The chemical problem at this site is to cover exposed hydrophobic side chains while also satisfying the polar and charged groups around them, on a surface made of a helix, neighboring strands and loops. The target is a putative Se/S carrier protein-like domain-containing protein from Eubacteriales.

Target sequence: MPEYVVLFYTHSGAIKFDRKAKKKGCRAELMPVPRKLSSNCGVSAKIQLDGSIHELIDDEIEKIYLICEKEYQLTYSHE

Starting design, a 90-residue minibinder: MSVKELIRELIRLYKKLVDLLREIADSGDPNIVIALKFLIKDIEHILEEARRKEGKKDDDKRRARLESIRDEAREIIDIVEEELKKNNNR

In silico complex, binder last:
């Protein structure tokens, strides 16, 4: 089951993402942004789901990384 | 709003956020609690920087950052107060 790390512009955006994931029956874990992915401190969401993560994308999401074999693969970036 | 006025408002919002954290930390949604903690930490950093830069000129970038964090703080206060209301109704 694919696992992702989602980066946000705001902390409230992370909470809104968690609420949206809950409505789709998914669990998100809010956590510090991994240092490898950003030099800025902030909140990210780790989420595991079978379906397309693109259904959860909104304007508060900066980037999404797929976790693959101990690496992060960029799969979405807001311009 | 001037940088000075934004800093004053941010101090007020900070005190409110700290009070809310005290109310929600043990019983609230862990995801809301962690987001609140990170916001408080960001505001503390911004206020510390503002103290060091006292007397320096305002610029649009500094003002925009303060406006952004002020707006985020207001939004998170609403989210946390909503969560606390659910706990009280049970």
């Amino acid at each position: 089951m694919p696992e992702y790390v989602v980066l946000f512009y705001t902390h409230s955006g992370a909470i809104k993402f968690d609420r949206k994931a809950k409505k789709k029956g998914c669990r998100a874990e809010l956590m510090p942004v991994p240092r490898k992915l950003s030099s800025n401190c902030g909140v990210s969401a780790k989420i595991q789901l079978d379906g397309s993560i693109h259904e959860l994308i909104d304007d508060e999401i900066e980037k999404i990384y797929l976790i693959c074999e101990k690496e992060y693969q960029l799969t979405y970036s807001h311009e | 709003m001037s940088v000075k006025e934004l800093i004053r408002e941010l101090i007020r919002l900070y005190k409110k956020l700290v009070d809310l954290l005290r109310e929600i930390a043990d019983s609230g949604d862990p995801n809301i609690v962690i987001a609140l903690k990170f916001l408080i930490k960001d505001i503390e950093h911004i206020l510390e920087e503002a103290r060091r830069k006292e007397g320096k000129k305002d610029d649009d970038k500094r003002r925009a950052r303060l406006e952004s964090i002020r707006d985020e703080a207001r939004e998170i206060i609403d989210i946390v107060e909503e969560e606390l209301k659910k706990n009280n109704n049970r």

Every structure and outcome here is a computed prediction, untested by experiment. The binder docks mainly through its second and third helices. Each mutant is built on the best design so far, which I call the reference, and compared with it.

The first mutant has aspartate in place of binder Asn31 and leucine in place of Glu75. Asn31 hydrogen-bonds to target Asp18 and the backbone of Ala28 and Leu30, while Glu75 engages target Ser12 and Lys16. This mutant is predicted to be a worse binder than the reference. Asp31 gains a salt bridge to Lys22 but puts negative charge beside Asp18, and Leu75 loses the polar contacts. Either could be responsible.

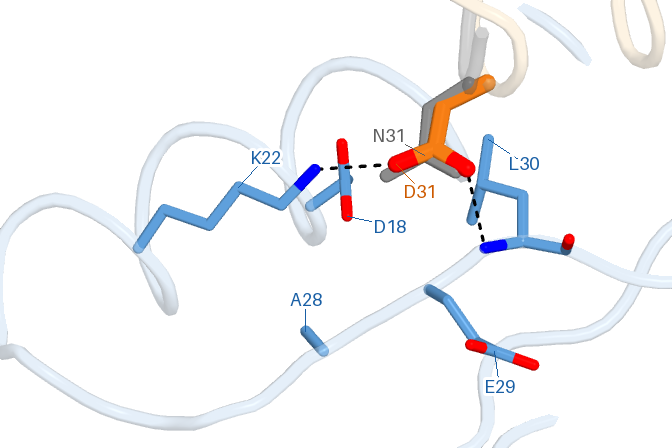
Aspartate in place of Asn31 near target Asp18, Lys22 and Leu30, with the old side chain gray, the new one orange and target residues blue. Here and below, any dashes link polar atoms that lie close in one sampled model; only those that persist from model to model count as bonds in the text.

Next come aspartate in place of Glu72 and valine in place of Ile76. Glu72 rests on target Thr10 and His11, bonding to the His11 backbone, and Ile76 touches His11 and Ser12. Predicted affinity turns out higher, so this becomes the reference. Asp72 hydrogen-bonds to both backbone and side chain of His11 and Ser12, and Val76 adds contact with Ile15. The shorter acid probably fits the start of the target helix better, though either mutation could contribute.

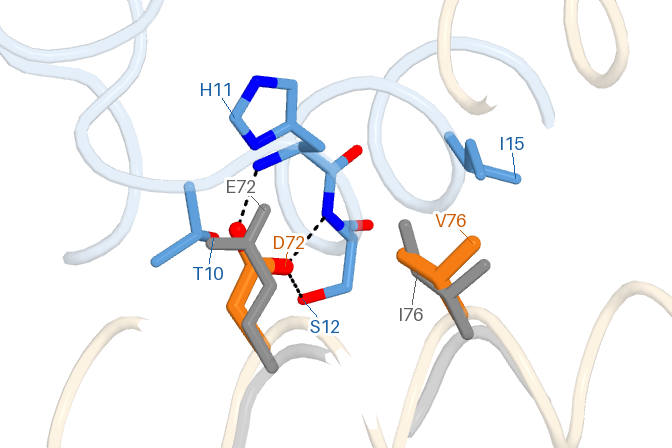
Aspartate in place of Glu72 and valine in place of Ile76, with target Thr10, His11, Ser12 and Ile15.

Now take isoleucine in place of Leu39, which lies against target His11, and glutamate in place of Asp72, the partner of His11 and Ser12. As modeled, the pair greatly impairs binding. Ile39 still touches His11, but Glu72 keeps only its hydrogen bond to the His11 backbone. The extra methylene plausibly overshoots, and branching at 39 may add to the cost.

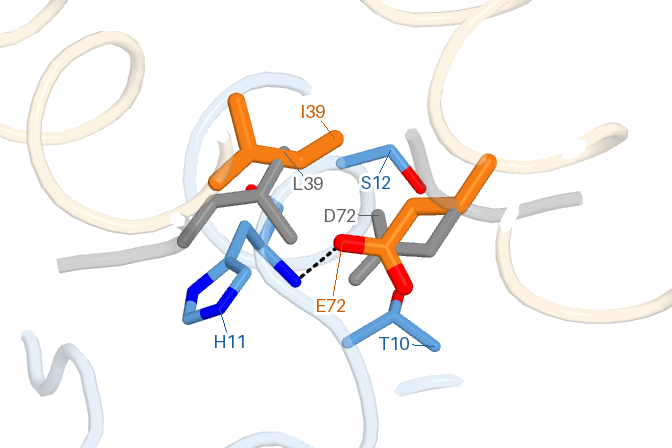
Glutamate in place of Asp72 and isoleucine in place of Leu39, with target Thr10, His11 and Ser12.

Another mutant puts leucine in place of Asp72, at target His11 and Ser12, and valine in place of Ile79, which touches Ile15. It is predicted to bind far less strongly than the reference. No reliable docking emerges, so there are no new contacts to read, but leucine's side chain cannot make aspartate's hydrogen bonds.

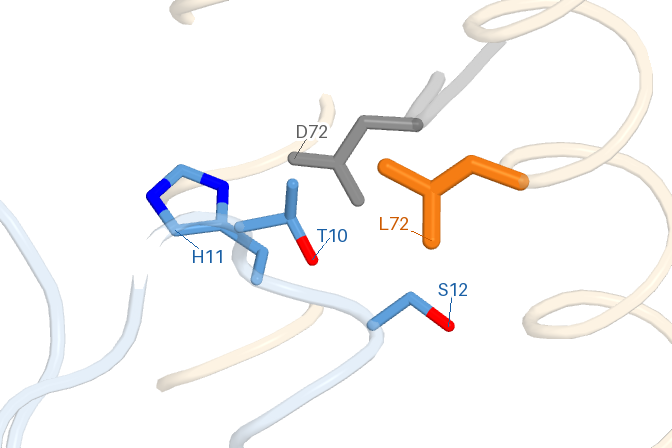
Leucine in place of Asp72, with target Thr10, His11 and Ser12.

Glutamate in place of Asp72 is then paired with aspartate in place of Glu75, changing the acids that meet target His11, Ser12 and Lys16. This mutant seems, in the model, to bind less strongly. Asp75 keeps the Lys16 salt bridge, while Glu72 again lacks the bonds to Ser12. Charge is unchanged, which points to geometry.

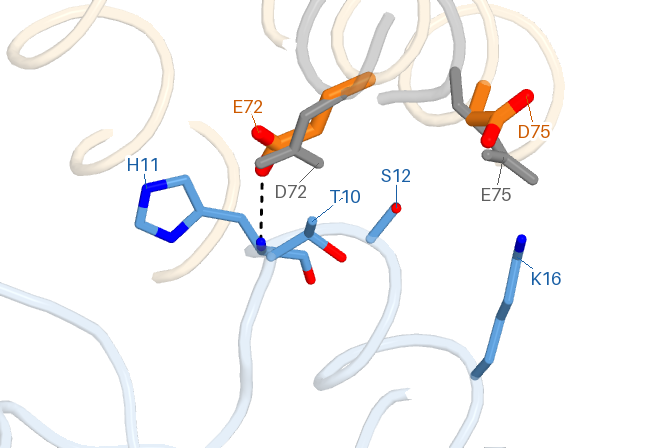
Glutamate in place of Asp72 and aspartate in place of Glu75, with target His11, Ser12 and Lys16.

Consider tyrosine in place of Phe38, which sits on target Pro32, with lysine in place of Asp72, at His11 and Ser12. Predicted binding falls far short of the reference. Tyr38 adds contact with Val43, but Lys72 touches only Thr10. A cation is probably a poor partner for the backbone NH groups at a helix's start.

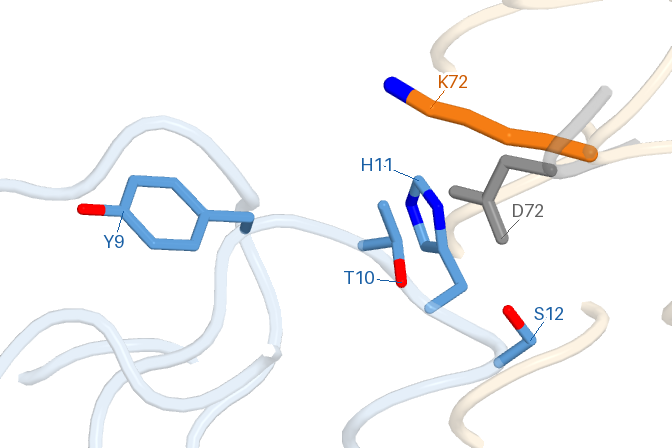
Lysine in place of Asp72, with target Thr10, His11 and Ser12.

The next mutant has leucine in place of both Phe38, on target Pro32, and Ile79, on Ile15. It is a better predicted binder and becomes the reference. Leu38 touches Pro32 and Val43. Leu79 spreads across Ser12, Ile15, Lys16 and Arg19, with its backbone hydrogen-bonded to Arg19. Better shape matching is a reasonable inference, but the credit cannot be divided.

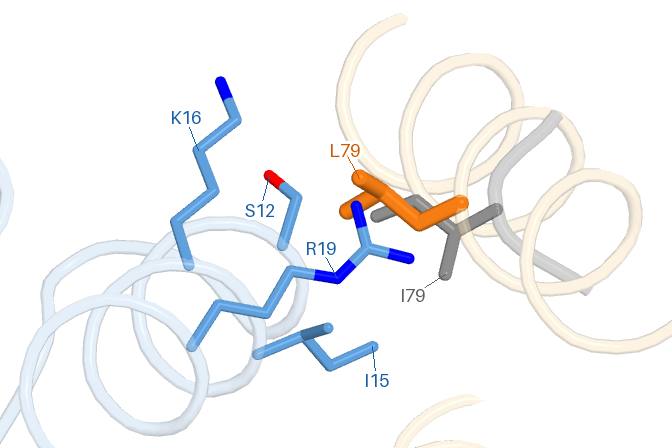
Leucine in place of Ile79, with target Ser12, Ile15, Lys16 and Arg19.

Isoleucine in place of Val3, which has no lasting target contact, comes with aspartate in place of Glu75, the partner of target Ser12 and Lys16. Computed affinity is essentially unchanged, and the reference stays. Ile3 remains uninvolved, and Asp75 only grazes Ser12, suggesting that the Lys16 salt bridge is dispensable.

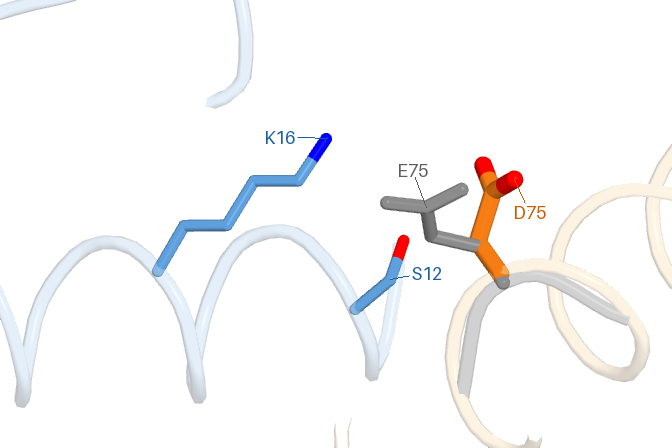
Aspartate in place of Glu75, with target Ser12 and Lys16.

Then comes leucine in place of Asn31, which bonds to target Asp18 and the Ala28 and Leu30 backbone, plus histidine in place of Glu75, beside Ser12 and Lys16. The modeled effect is severely impaired binding. Leu31 fills the spot without hydrogen bonds, and His75 scarcely reaches Ser12. Since losing the Lys16 bridge was just tolerated, I suspect position 31.

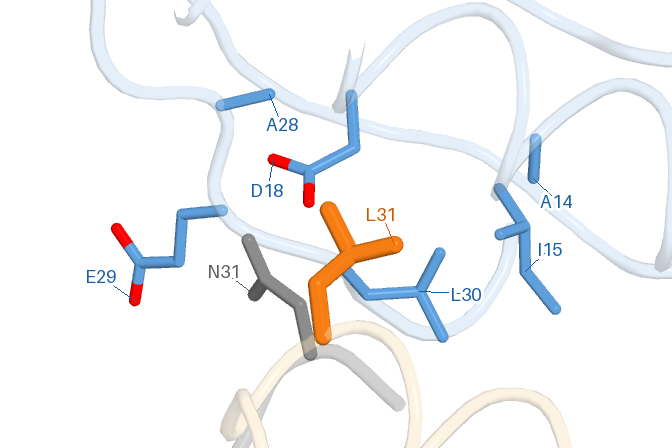
Leucine in place of Asn31, with target Asp18, Ala28 and Leu30.

Threonine goes in place of both Val33, which makes no consistent target contact, and Ile34, which touches target Leu30. The mutant is predicted to bind about as strongly as the reference. Thr33 stays out of the interface and Thr34 still meets Leu30, so a smaller branched side chain apparently suffices.

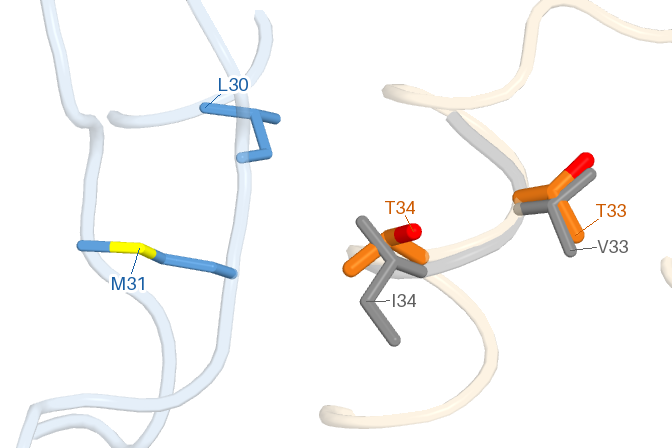
Threonine in place of Ile34 and Val33, with target Leu30 and Met31.

Another pairing is alanine in place of binder Pro30, which has no regular target partner, and aspartate in place of Glu83, which brushes target Arg19. Modeled binding seems about as strong as before. Ala30 gains no partner, and Asp83 forms a salt bridge with Arg19, perhaps too exposed to water to matter.

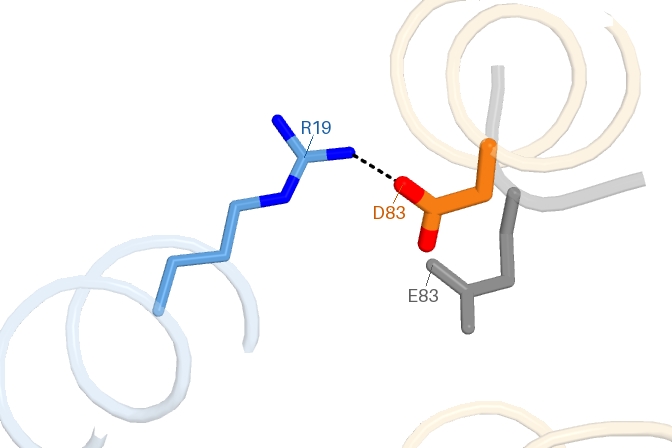
Aspartate in place of Glu83, with target Arg19.

Now leucine goes in place of both Asn31, at target Asp18 and the nearby backbone, and Asp72, at His11 and Ser12. Predicted binding badly underperforms the reference. The model cannot place the binder with confidence, consistent with losing hydrogen bonds at both sites.

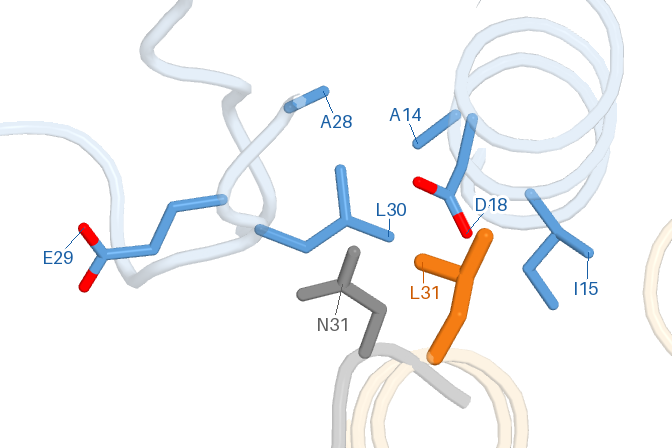
Leucine in place of Asn31, overlaid on the reference pose, with target Asp18, Ala28 and Leu30.

Next are isoleucine in place of Asp29, a loop residue near target Asp18 that pairs with Lys22, and phenylalanine in place of Leu39, against His11. This is a much worse predicted binder. Ile29 loses its hold on the target. Phe39 still touches His11, but binder Asp72 loses a hydrogen bond to that histidine. The lost salt bridge or an altered fit around His11 could explain it.

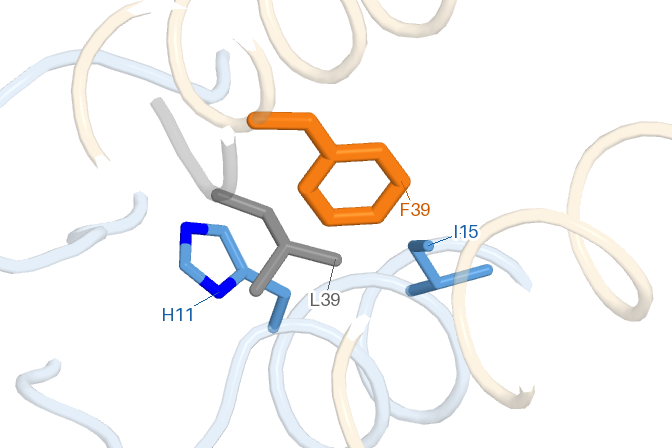
Phenylalanine in place of Leu39, with target His11 and Ile15.

Isoleucine in place of Ala25 and arginine in place of Glu54 change first-helix and loop positions without stable target contacts. Predicted affinity turns out about the same. Neither new residue engages the target, and a salt bridge appearing between binder Glu83 and target Arg19 brings no evident benefit.

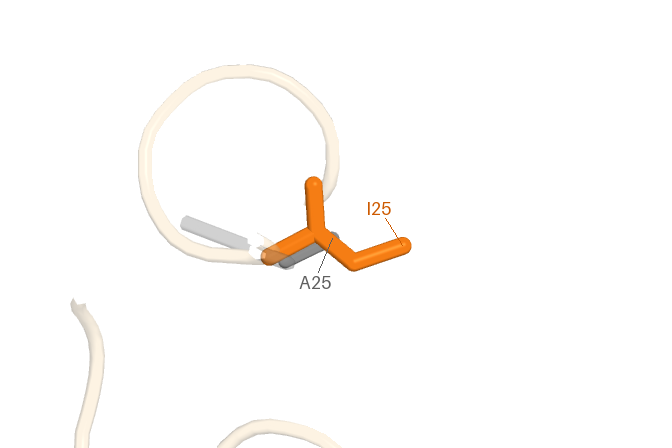
Isoleucine in place of Ala25, with no target residue near enough to draw.

Take valine in place of Asp42, which bonds to target His11 and the Gly42 backbone, and proline in place of Asp72, at His11 and Ser12. In the model, these impair binding. Val42 touches Cys41 and Pro72 only Thr10. Neither hydrogen-bonds to His11, a likely reason for the loss.

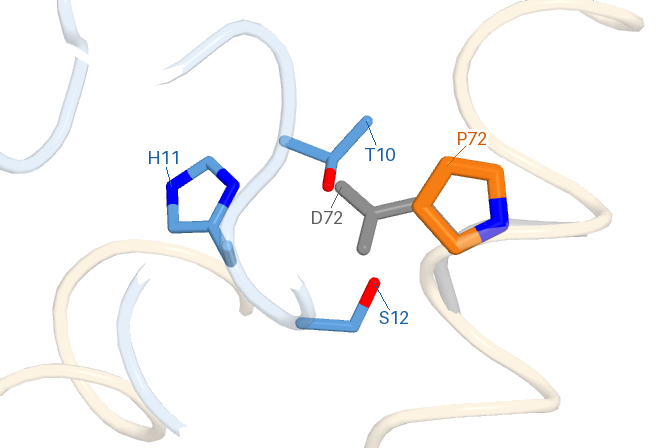
Proline in place of Asp72, with target Thr10, His11 and Ser12.

Glutamate in place of Leu79, which lies along the target helix around Ile15, is combined with proline in place of Glu82, which pairs with target Arg19. The mutant is expected to bind far less strongly. No dependable complex is predicted. Charge against Ile15 and a helix-breaking proline are both plausible causes.

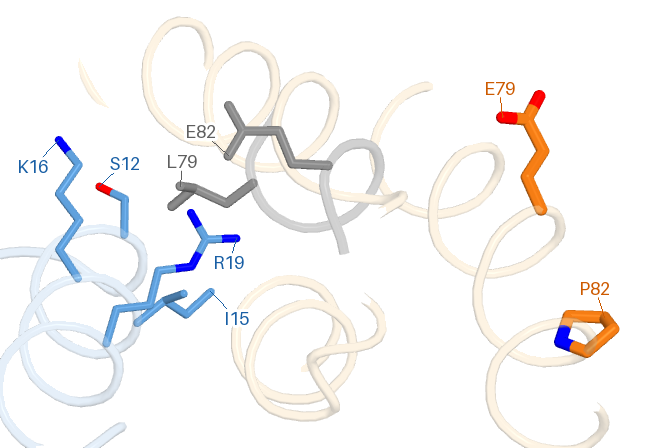
Glutamate in place of Leu79 and proline in place of Glu82, overlaid on the reference pose, with target Ile15 and Arg19.

Aspartate in place of Glu75, at target Ser12 and Lys16, also comes with alanine in place of Leu79, which spans Ser12 to Arg19. Predicted binding seems comparable to the reference. Asp75 hardly touches Ser12, while Ala79 keeps the Ile15 contact and the backbone bond to Arg19. Leucine's wider reach therefore looks optional.

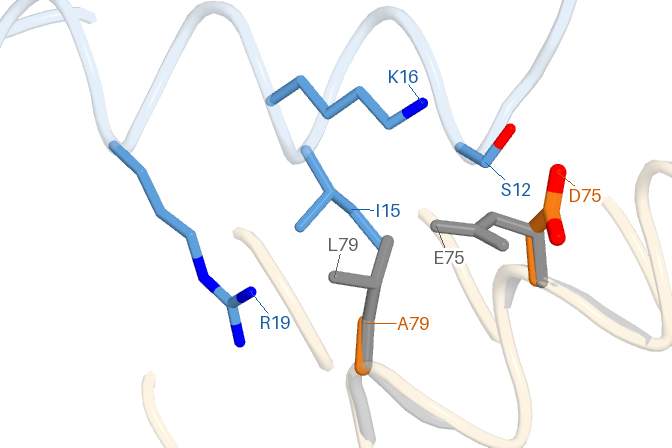
Alanine in place of Leu79 and aspartate in place of Glu75, with target Ser12, Ile15, Lys16 and Arg19.

The best design overall carries Leu38, Asp72, Val76 and Leu79. It has a confidently modeled interface and is predicted to bind far better than the start.

Final design: MSVKELIRELIRLYKKLVDLLREIADSGDPNIVIALKLLIKDIEHILEEARRKEGKKDDDKRRARLESIRDDAREVIDLVEEELKKNNNR

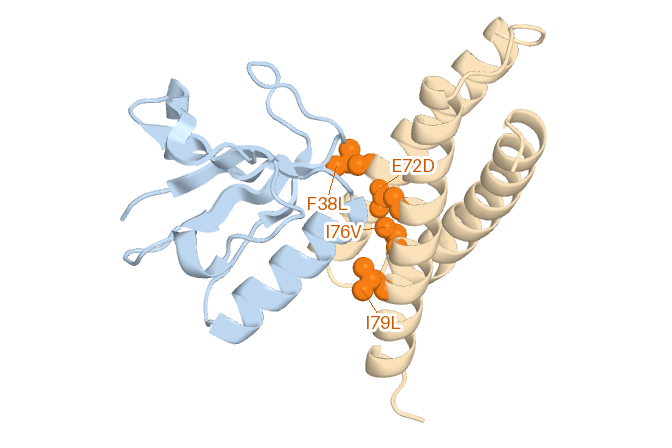
The final complex, with the target pale blue, the binder pale orange and side chains that differ from the start as orange spheres.

The predictions most consistently favor aspartate at binder position 72, hydrogen-bonded to target His11 and Ser12. Every mutant replacing it fares worse, although each carries a second mutation. With the same caveat, they favor Asn31 as a neutral partner for target Asp18 and the nearby backbone and, more tentatively, Asp29 by Lys22 and Asp42 by His11.

Between these polar contacts, they favor modest aliphatic side chains: Leu38 on target Pro32 and Val43, Leu39 on His11, and Val76 and leucine or alanine at 79 on Ile15. Binder positions 34, 75 and 83 tolerate the modest changes tried, and an extra salt bridge to Arg19 shows no predicted gain. They argue against longer, nonpolar or positive residues at 72, acid or leucine at 31, and combining charge at 79 with proline at 82.